Client: The target is an MGS-like domain-containing protein from flowering plants, with this sequence: MLDGCVKNLHPKVHGGILARRNLKHHMEALNEHEIGTIDVVVVNLYPFYDKVSSTSGISFEDGIENIDIGGLAMIRAAAKNHRYVLVKVDPKDYPELLEYLKGNQGDEMFCRKLAWKAFECVASYCSEVSEWLWKQTGVGSIFKGRAS

The starting antibody Fv is: VH: QVQLQQSDAELVKPGASVKISCKASGYTFTDYFIHWAKQKPEQGLEWIGYIDPENGNTKYNEKFKGKATLTADKSSSTAYMQLNSLTSEDSAVYFCKRTPKHHWGQGTTLTVSS VL: DIQMTQSPASLSVSVGETVTITCRASENIDDWLAWYQQKQGKSPQLLVYAADRLADGVPSRFSGSGSGTQYSLKINSLQSEDFGSYYCQHNKGDTRTFGGGTRLEIK

Modelled complex:
């Protein structure tokens, strides 16, 4: 897990995702550094609360180790470069992903929709992490009057 | 097998409204956009607009705002286009099309005649 | 709205010749351009997407090119089944505009 997270942040991985394929100096930079393009990113983020709540009595340090860094970074990078990189974050969509890779991908609106879905996934994940960290501070009751 | 089956040809009087259907089969209806286009006899194609069947969001060519209304029924996997206040200028073949992974309906001929 | 100017409007050529159809956008469309073929009495069919990518099943004698505001469809070694109408369409953003079309007639 820790080693996988660090590997997912590697400059060669992000360079392969972020390069805009229509820009010659981007493609020349990839070639100079022997970096291949990554045209598809599929990441299944395990819901943070499910992961930390499935272990009764999980320590704060173990909760921290379960925070996904590399997966979120790859999702955000692919969504940022949505014109050239297909990003999928919902396992229910995987069968249709294969049909996608076989069909035409010249629809910018669809790419934008996938980018939005990807960022919504990241936002939801980060919101769960933020809520869990809030509970670890001991100040959660300070906002009790807001029904929380 | 992907199919977009459009409703039959229509002959209508000026001032009336018409609703053209586009029934989808062979794929998950809510995962794709449905676009509509107009083609007058011996003329080119005009884009009317699209609908996202997942959420009902639409976008229209400015020329067709107020003329066309796009809707989708998830339960029947059918997209609809309603055309209002018909004139002879609305006589055309109307196509639906899925995107991405393009697939066209067969077209629906609309004739507006007094 | 992005306007698409397509030329020529019609073209009469012989089998075996090479044809080029052009399409100009009123602003940069960043290769968000498709080419369609429509045979008489039929629905349009996608030929090219993303300016230069051939759709599945399209013969290699077709090719798309261009960037920015200027795009072209080229047909090498024209075949008798290639006659019909051709349309460009931008698909940048959430709107679309077809070009005026090109009718390709076989001499």
């Amino acid at each position: 897990m820790l080693d996988g997270c660090v590997k997912n942040l590697h400059p060669k991985v992000h360079g392969g995702i972020l390069a805009r394929r229509n820009l010659k100096h981007h493609m020349e930079a990839l070639n100079e550094h022997e970096i291949g393009t990554i045209d598809v990113v599929v990441v299944n983020l395990y819901p943070f609360y499910d992961k930390v709540s499935s272990t009764s009595g999980i320590s704060f340090e173990d909760g921290i180790e379960n925070i996904d860094i590399g997966g979120l970074a790859m999702i955000r990078a692919a969504a940022k470069n949505h014109r050239y990189v297909l990003v999928k974050v919902d396992p229910k969509d995987y069968p249709e992903l294969l049909e996608y890779l076989k069909g035409n991908q010249g629809d910018e609106m669809f790419c934008r929709k996938l980018a939005w879905k990807a960022f919504e996934c990241v936002a939801s994940y980060c919101s769960e992490v933020s809520e869990w960290l809030w509970k670890q501070t001991g100040v959660g009751s300070i906002f009790k009057g807001r029904a929380s | 097998q992907v199919q977009l089956q459009q409703s039959d040809a229509e002959l209508v009087k000026p001032g009336a409204s018409v609703k053209i259907s586009c029934k989808a089969s062979g794929y998950t209806f809510t995962d794709y956009f449905i676009h509509w286009a107009k083609q007058k006899p011996e003329q080119g194609l005009e884009w009317i607009g699209y609908i996202d069947p997942e959420n009902g969001n639409t976008k229209y060519n400015e020329k067709f705002k107020g003329k066309a209304t796009l809707t989708a029924d998830k339960s029947s996997s059918t997209a609809y286009m309603q055309l209002n206040s018909l004139t002879s200028e609305d006589s055309a073949v109307y196509f639906c099309k899925r995107t991405p992974k393009h697939h066209w309906g067969q077209g629906t001929t609309l004739t507006v005649s007094s | 709205d992005i306007q698409m100017t397509q030329s020529p409007a019609s073209l009469s050529v012989s089998v075996g010749e090479t044809v080029t159809i052009t399409c100009r956008a009123s602003e940069n469309i960043d290769d968000w351009l498709a080419w369609y073929q429509q045979k008489q009495g039929k629905s349009p069919q996608l030929l090219v997407y993303a300016a230069d990518r051939l759709a599945d099943g399209v013969p290699s004698r077709f090719s798309g090119s261009g960037s920015g505001t200027q795009y072209s469809l080229k047909i090498n070694s024209l075949q008798s089944e290639d006659f019909g109408s051709y349309y460009c369409q931008h698909n940048k953003g959430d709107t679309r505009t077809f070009g005026g079309g090109t009718r390709l007639e076989i001499k």

Where is the site?

Consultant: It spans target R83 and the stretch from D90 to K117, largely helical, with a loop at N104 to D107. Numbering is sequential along each chain, not a standard antibody scheme. Every structure and every gain or loss in binding here is computed, with no measurement to confirm it.

Client: What does the first trial, heavy-chain Y32W/K101R, do?

Consultant: It comes out far ahead in the prediction and becomes the parent sequence. The start has no reliable pose, but now W32 in CDR-H1 rests against target E99, Y100 and F110. R101 in CDR-H3 forms a salt bridge with target E99 and lies against K102 and G103, despite K102's like charge. A broader ring and arginine's spread-out charge plausibly suit this surface, though neither change is tested alone.

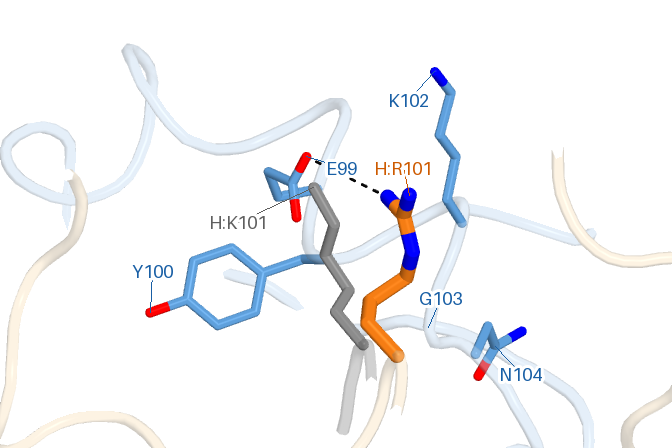
Heavy-chain K101R near target E99, K102 and G103, with the old side chain gray, the new one orange and target residues blue. The close-ups each come from a single predicted structure, whose polar contacts are dashed; the description keeps to bonds found in a majority of the models.

Client: And heavy-chain P100Y with light-chain D30N/A50I/G93A?

Consultant: That underperforms in silico. In CDR-H3, proline touches target G103, G106 and F110, whereas tyrosine shifts to G103, N104 and Q105, and neighboring R101 loses its salt bridge. Light-chain I50 trades target Q105 for Y84 and G106, while N30 and A93 keep their backbone hydrogen bonds. New contacts with target K88 and D107 apparently fail to compensate.

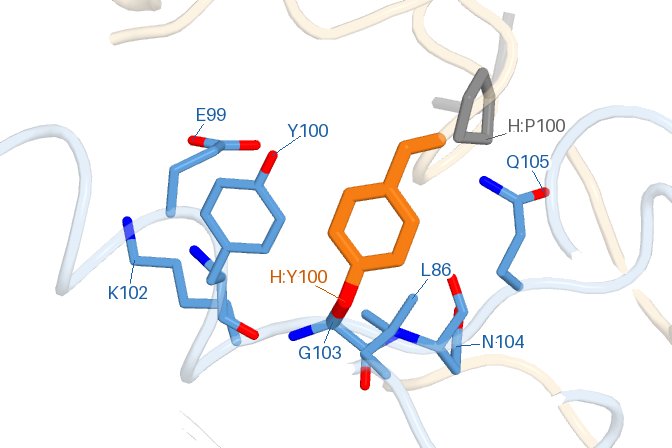
Heavy-chain P100Y near target G103, N104 and Q105.

Client: What about heavy-chain D52P with light-chain N91Q?

Consultant: It is a much poorer predicted binder, with no dependable pose. Proline cannot make the salt bridge from D52 in CDR-H2 to target K113. In CDR-L3, N91 hydrogen-bonds to the backbone of target G106 and E108, and glutamine may be too long there.

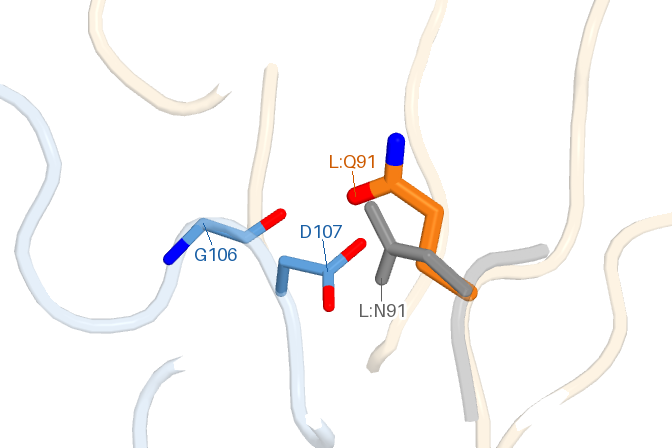
Light-chain N91Q, laid onto the parent's pose, near target G106 and D107.

Client: Suppose heavy-chain P100Y is paired with light-chain Y49I?

Consultant: The pair is expected to hurt badly, leaving the pose uncertain. Besides replacing the proline that meets target F110, it removes a hydrogen bond from framework Y49 to the target K102 backbone. Isoleucine's side chain has no donor to offer.

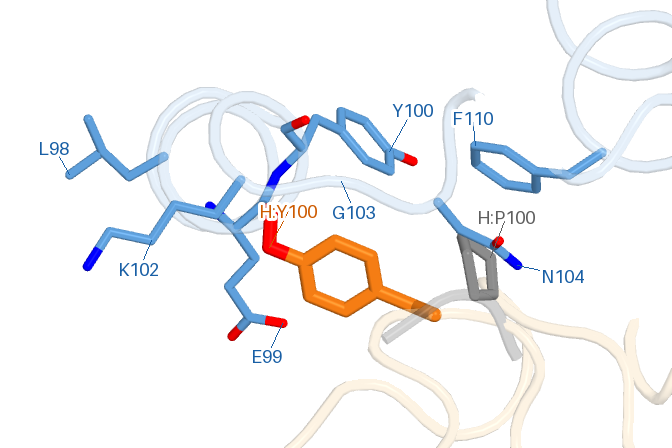
Heavy-chain P100Y near target Y100, G103 and F110.

Client: How does heavy-chain T30Y with light-chain W32M fare?

Consultant: It falls far behind in the prediction. Heavy-chain position 30 keeps its backbone hydrogen bond to target K113. In CDR-L1, however, W32 covers target R83, Q105, D107 and E108, while the slimmer methionine reaches only R83. Light-chain D30 also loses its bond to R83, and D56 its salt bridge to target K102. The broad ring may steady this side of the interface.

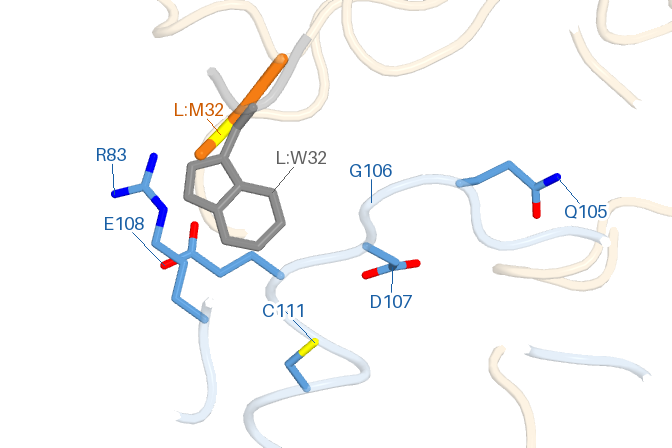
Light-chain W32M near target R83, Q105, D107 and E108.

Client: And heavy-chain D31E/Y50H?

Consultant: These are predicted to be harmful together. In CDR-H1, glutamate leaves a negative charge beside target D93 and E96 and gives up aspartate's hydrogen bond to target Y100. The likely repulsion therefore persists with less to offset it. H50 in CDR-H2 touches target M109, as tyrosine does.

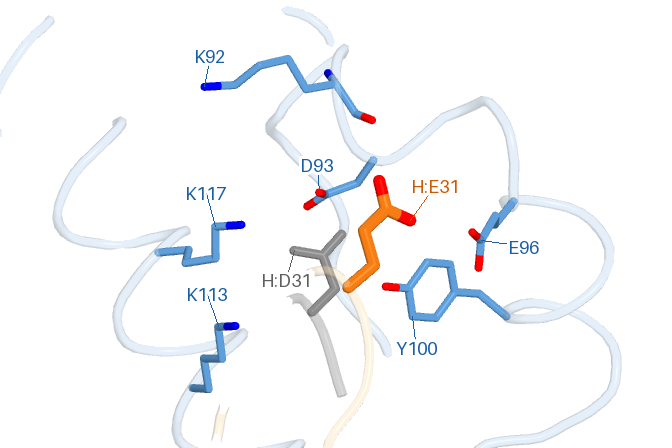
Heavy-chain D31E near target D93, E96 and Y100.

Client: What happens with heavy-chain F33Y and light-chain D56W?

Consultant: The variant underperforms heavily in silico and has no trustworthy pose. F33 in CDR-H1 nestles against target M109, F110 and K113, where an added hydroxyl may fit poorly. Tryptophan in CDR-L2 also removes D56's salt bridge to target K102. Either could be responsible.

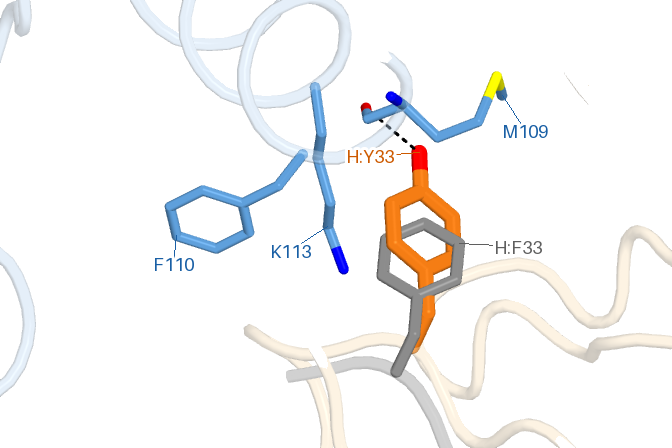
Heavy-chain F33Y near target M109, F110 and K113.

Client: What of heavy-chain T28N with light-chain Y49R?

Consultant: This is a better predicted binder and becomes the parent sequence. Where tyrosine bonds to the backbone of target K102, arginine reaches that of L101, K102 and N104. Its positive, donor-rich tip should suit the carbonyls exposed at a helix end. N28 in CDR-H1 gives up threonine's hydrogen bonds to target E96, and heavy-chain T30 and D31 lose bonds too, so R49 is the likelier contributor.

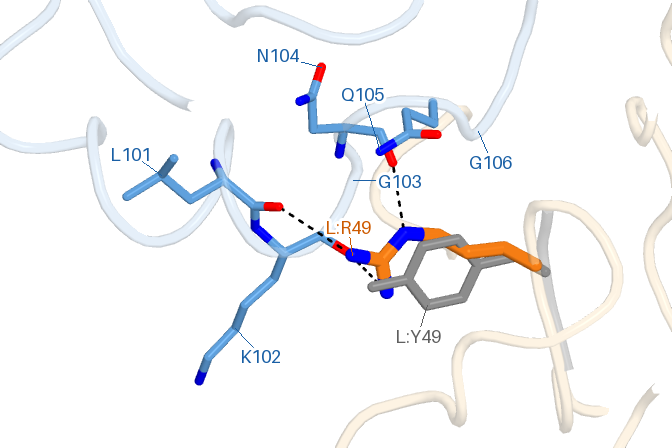
Light-chain Y49R near target L101, K102 and N104.

Client: And heavy-chain D31K with light-chain D31N/A55D/D94Q?

Consultant: The set is expected to help, and it is carried forward as the parent sequence. Heavy-chain K31 replaces a like-charge encounter with salt bridges to target D90 and D93 and adds a backbone hydrogen bond to target Y100, though target K117 is close. Heavy-chain N28 and T99 gain hydrogen bonds to target E96 and D107, respectively. Light-chain N31 and D55 only graze the target, and Q94 keeps the contact with target M109. Charge reversal is the most plausible explanation, but it is not isolated.

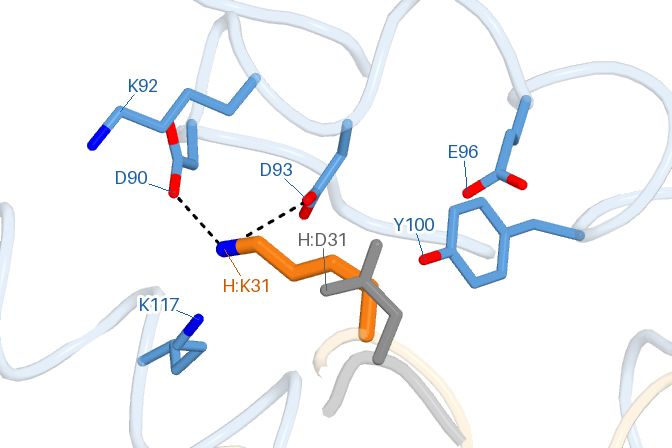
Heavy-chain D31K near target D90, D93, Y100 and K117.

Client: How about heavy-chain K31Y/W32A/Y50I/D52W?

Consultant: It comes out far behind in the prediction, without a credible pose. The changes remove K31's and D52's salt bridges, the W32 ring that lies on target E96, E99 and Y100, and the Y50 ring on target M109. With so much altered, the blame cannot be divided.

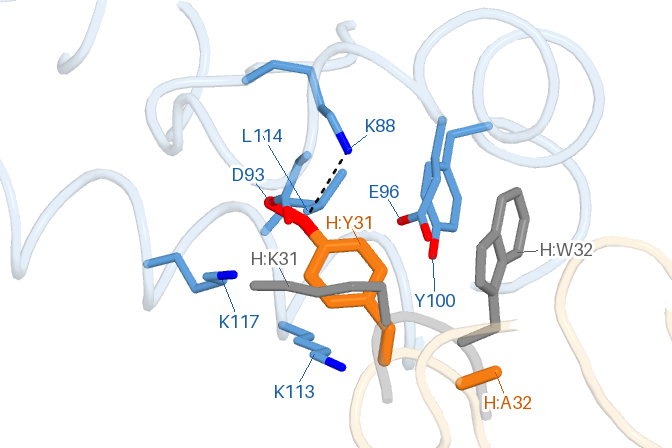
Heavy-chain K31Y/W32A near target D93, E96 and Y100.

Client: What does heavy-chain Y27K with light-chain R49W give?

Consultant: A far poorer predicted binder. Tryptophan lies along target G103 to G106 but makes none of arginine's backbone hydrogen bonds, suggesting that bulk cannot replace them. In CDR-H1, position 27 loses only a glancing contact with target E96, but nearby K31 loses its links to target D90 and Y100.

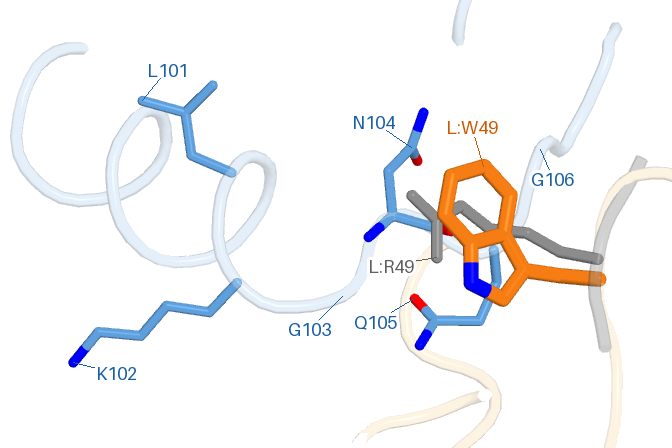
Light-chain R49W near target K102 through G106.

Client: And heavy-chain D52Y with light-chain W32K?

Consultant: They are predicted to be very harmful, and no clear pose emerges. Tyrosine forfeits the salt bridge to target K113. Lysine removes the ring covering target R83, Q105 and E108, and may be repelled by R83.

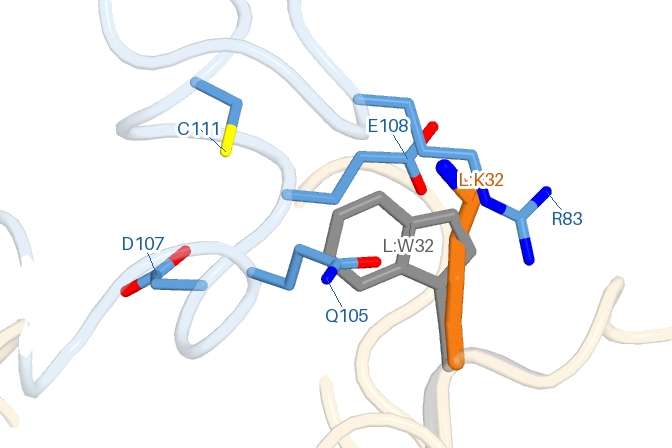
Light-chain W32K, laid onto the parent's pose, near target R83, Q105 and E108.

Client: What about heavy-chain P100E/R101Q with light-chain R49T/R53T?

Consultant: This underperforms the parent sequence in silico. Heavy-chain E100 leaves target F110 and sits against acidic D107, while Q101 swaps the salt bridge with target E99 for a hydrogen bond to its backbone. Light-chain T49 seems too short for arginine's bonds, and T53 in CDR-L2 loses only a faint contact with target Q105.

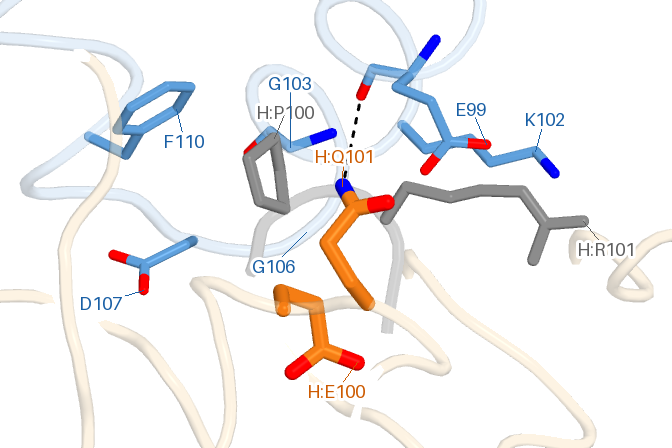
Heavy-chain P100E/R101Q near target E99, G106, D107 and F110.

Client: How does heavy-chain F33S with light-chain W32H compare?

Consultant: It lands far behind in the prediction, in a different pose. The serine hydrogen-bonds to target E28 and the histidine to target H33, away from their former partners around F110 and R83. Shrinking both aromatic side chains may leave too little to hold the original site.

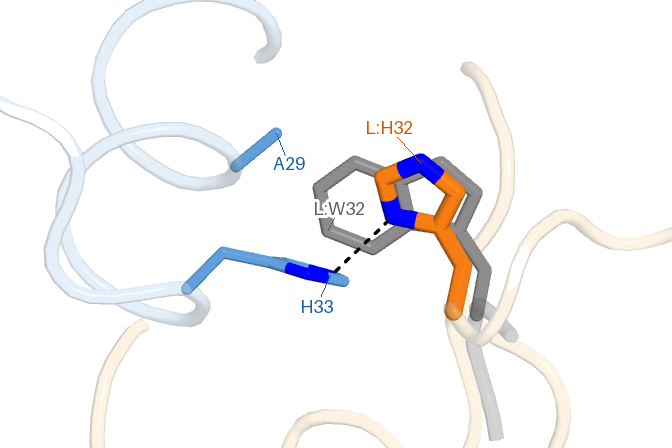
Light-chain W32H, with the parent laid onto the new pose, near target A29 and H33.

Client: And heavy-chain Y27H/R98H?

Consultant: The pair is expected to hurt. Position 27 merely brushes target E96 either way. In CDR-H3, R98 forms a salt bridge with target E99, whereas the shorter, mostly neutral histidine makes no lasting contact. That loss may outweigh a new bond from heavy-chain H102 to the target G106 backbone.

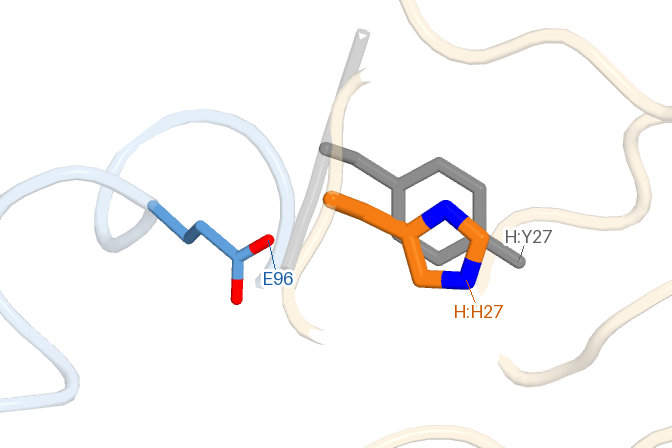
Heavy-chain Y27H near target E96.

Client: What comes of heavy-chain F33W/Y50N/P100L with light-chain R49G?

Consultant: It underperforms by a wide margin in silico. Heavy-chain W33 and L100 both lose target F110, the leucine moving to target Y100, and N50 lets go of target M109. Light-chain G49 has no side chain to bond with the target backbone. Both nonpolar fit and polar anchoring appear to suffer.

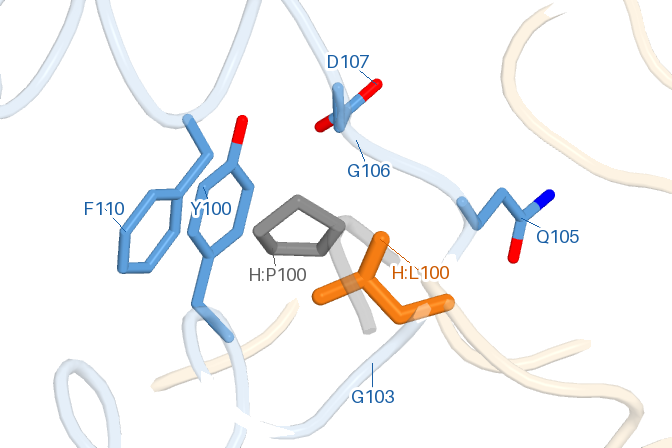
Heavy-chain P100L near target Y100, G106 and F110.

Client: And heavy-chain H35F/R101L with light-chain R53W/N91D?

Consultant: That is a much poorer predicted binder. In CDR-H1, phenylalanine cannot make H35's hydrogen bond to target D107, and L101 touches target E99 with no charge to pair with it. Light-chain W53 has no steady contact. D91 gains a backbone bond to target E108 but brings a negative charge against D107, probably an unfavorable trade.

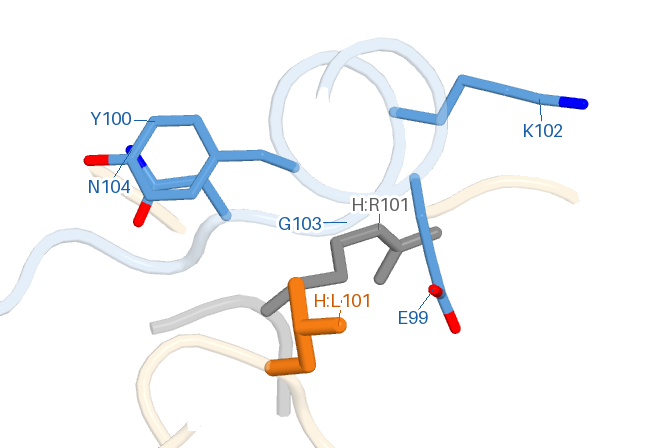
Heavy-chain R101L near target E99 and G103.

Client: Which design is best overall?

Consultant: The one with heavy-chain T28N/D31K/Y32W/K101R and light-chain D31N/Y49R/A55D/D94Q. It comes out far ahead of the start in the prediction, with a confidently modelled interface: VH: QVQLQQSDAELVKPGASVKISCKASGYNFTKWFIHWAKQKPEQGLEWIGYIDPENGNTKYNEKFKGKATLTADKSSSTAYMQLNSLTSEDSAVYFCKRTPRHHWGQGTTLTVSS VL: DIQMTQSPASLSVSVGETVTITCRASENIDNWLAWYQQKQGKSPQLLVRAADRLDDGVPSRFSGSGSGTQYSLKINSLQSEDFGSYYCQHNKGQTRTFGGGTRLEIK

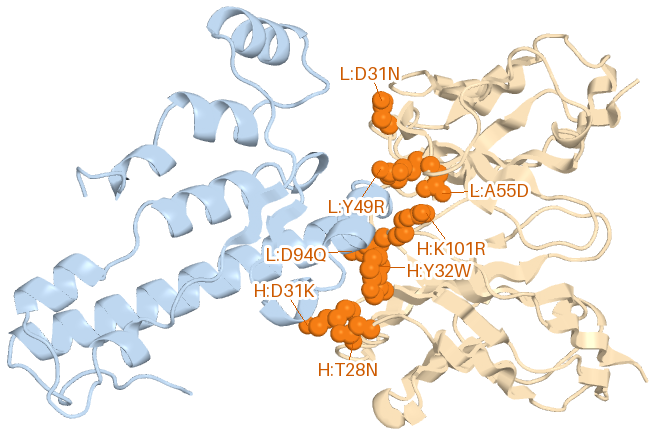
The whole final complex, with the target pale blue, the binder pale orange and side chains that differ from the start as orange spheres.

Client: So what does this target want from a binder?

Consultant: The predictions favor matched charges around aromatic contacts, though every trial combines changes, so individual roles are inferred. Positive side chains suit the target's acids: heavy-chain K31 for D90 and D93, heavy-chain R98 and R101 for E99, and light-chain R96 for D107, which also bonds to heavy-chain H35 and T99. Acidic ones suit its lysines: heavy-chain D52 and E54 around K113 and K117, and light-chain D56 for K102.

They also favor heavy-chain W32 against target Y100, heavy-chain F33, Y50 and compact P100 around target M109 and F110, and light-chain W32 across target R83, Q105 and E108. Light-chain position 49 does best with a long hydrogen-bond donor, arginine, for the target's helix end. They argue against shrinking those rings, enlarging heavy-chain F33 or P100, placing acids beside target D93 or D107, and trading salt bridges or hydrogen bonds for bulk.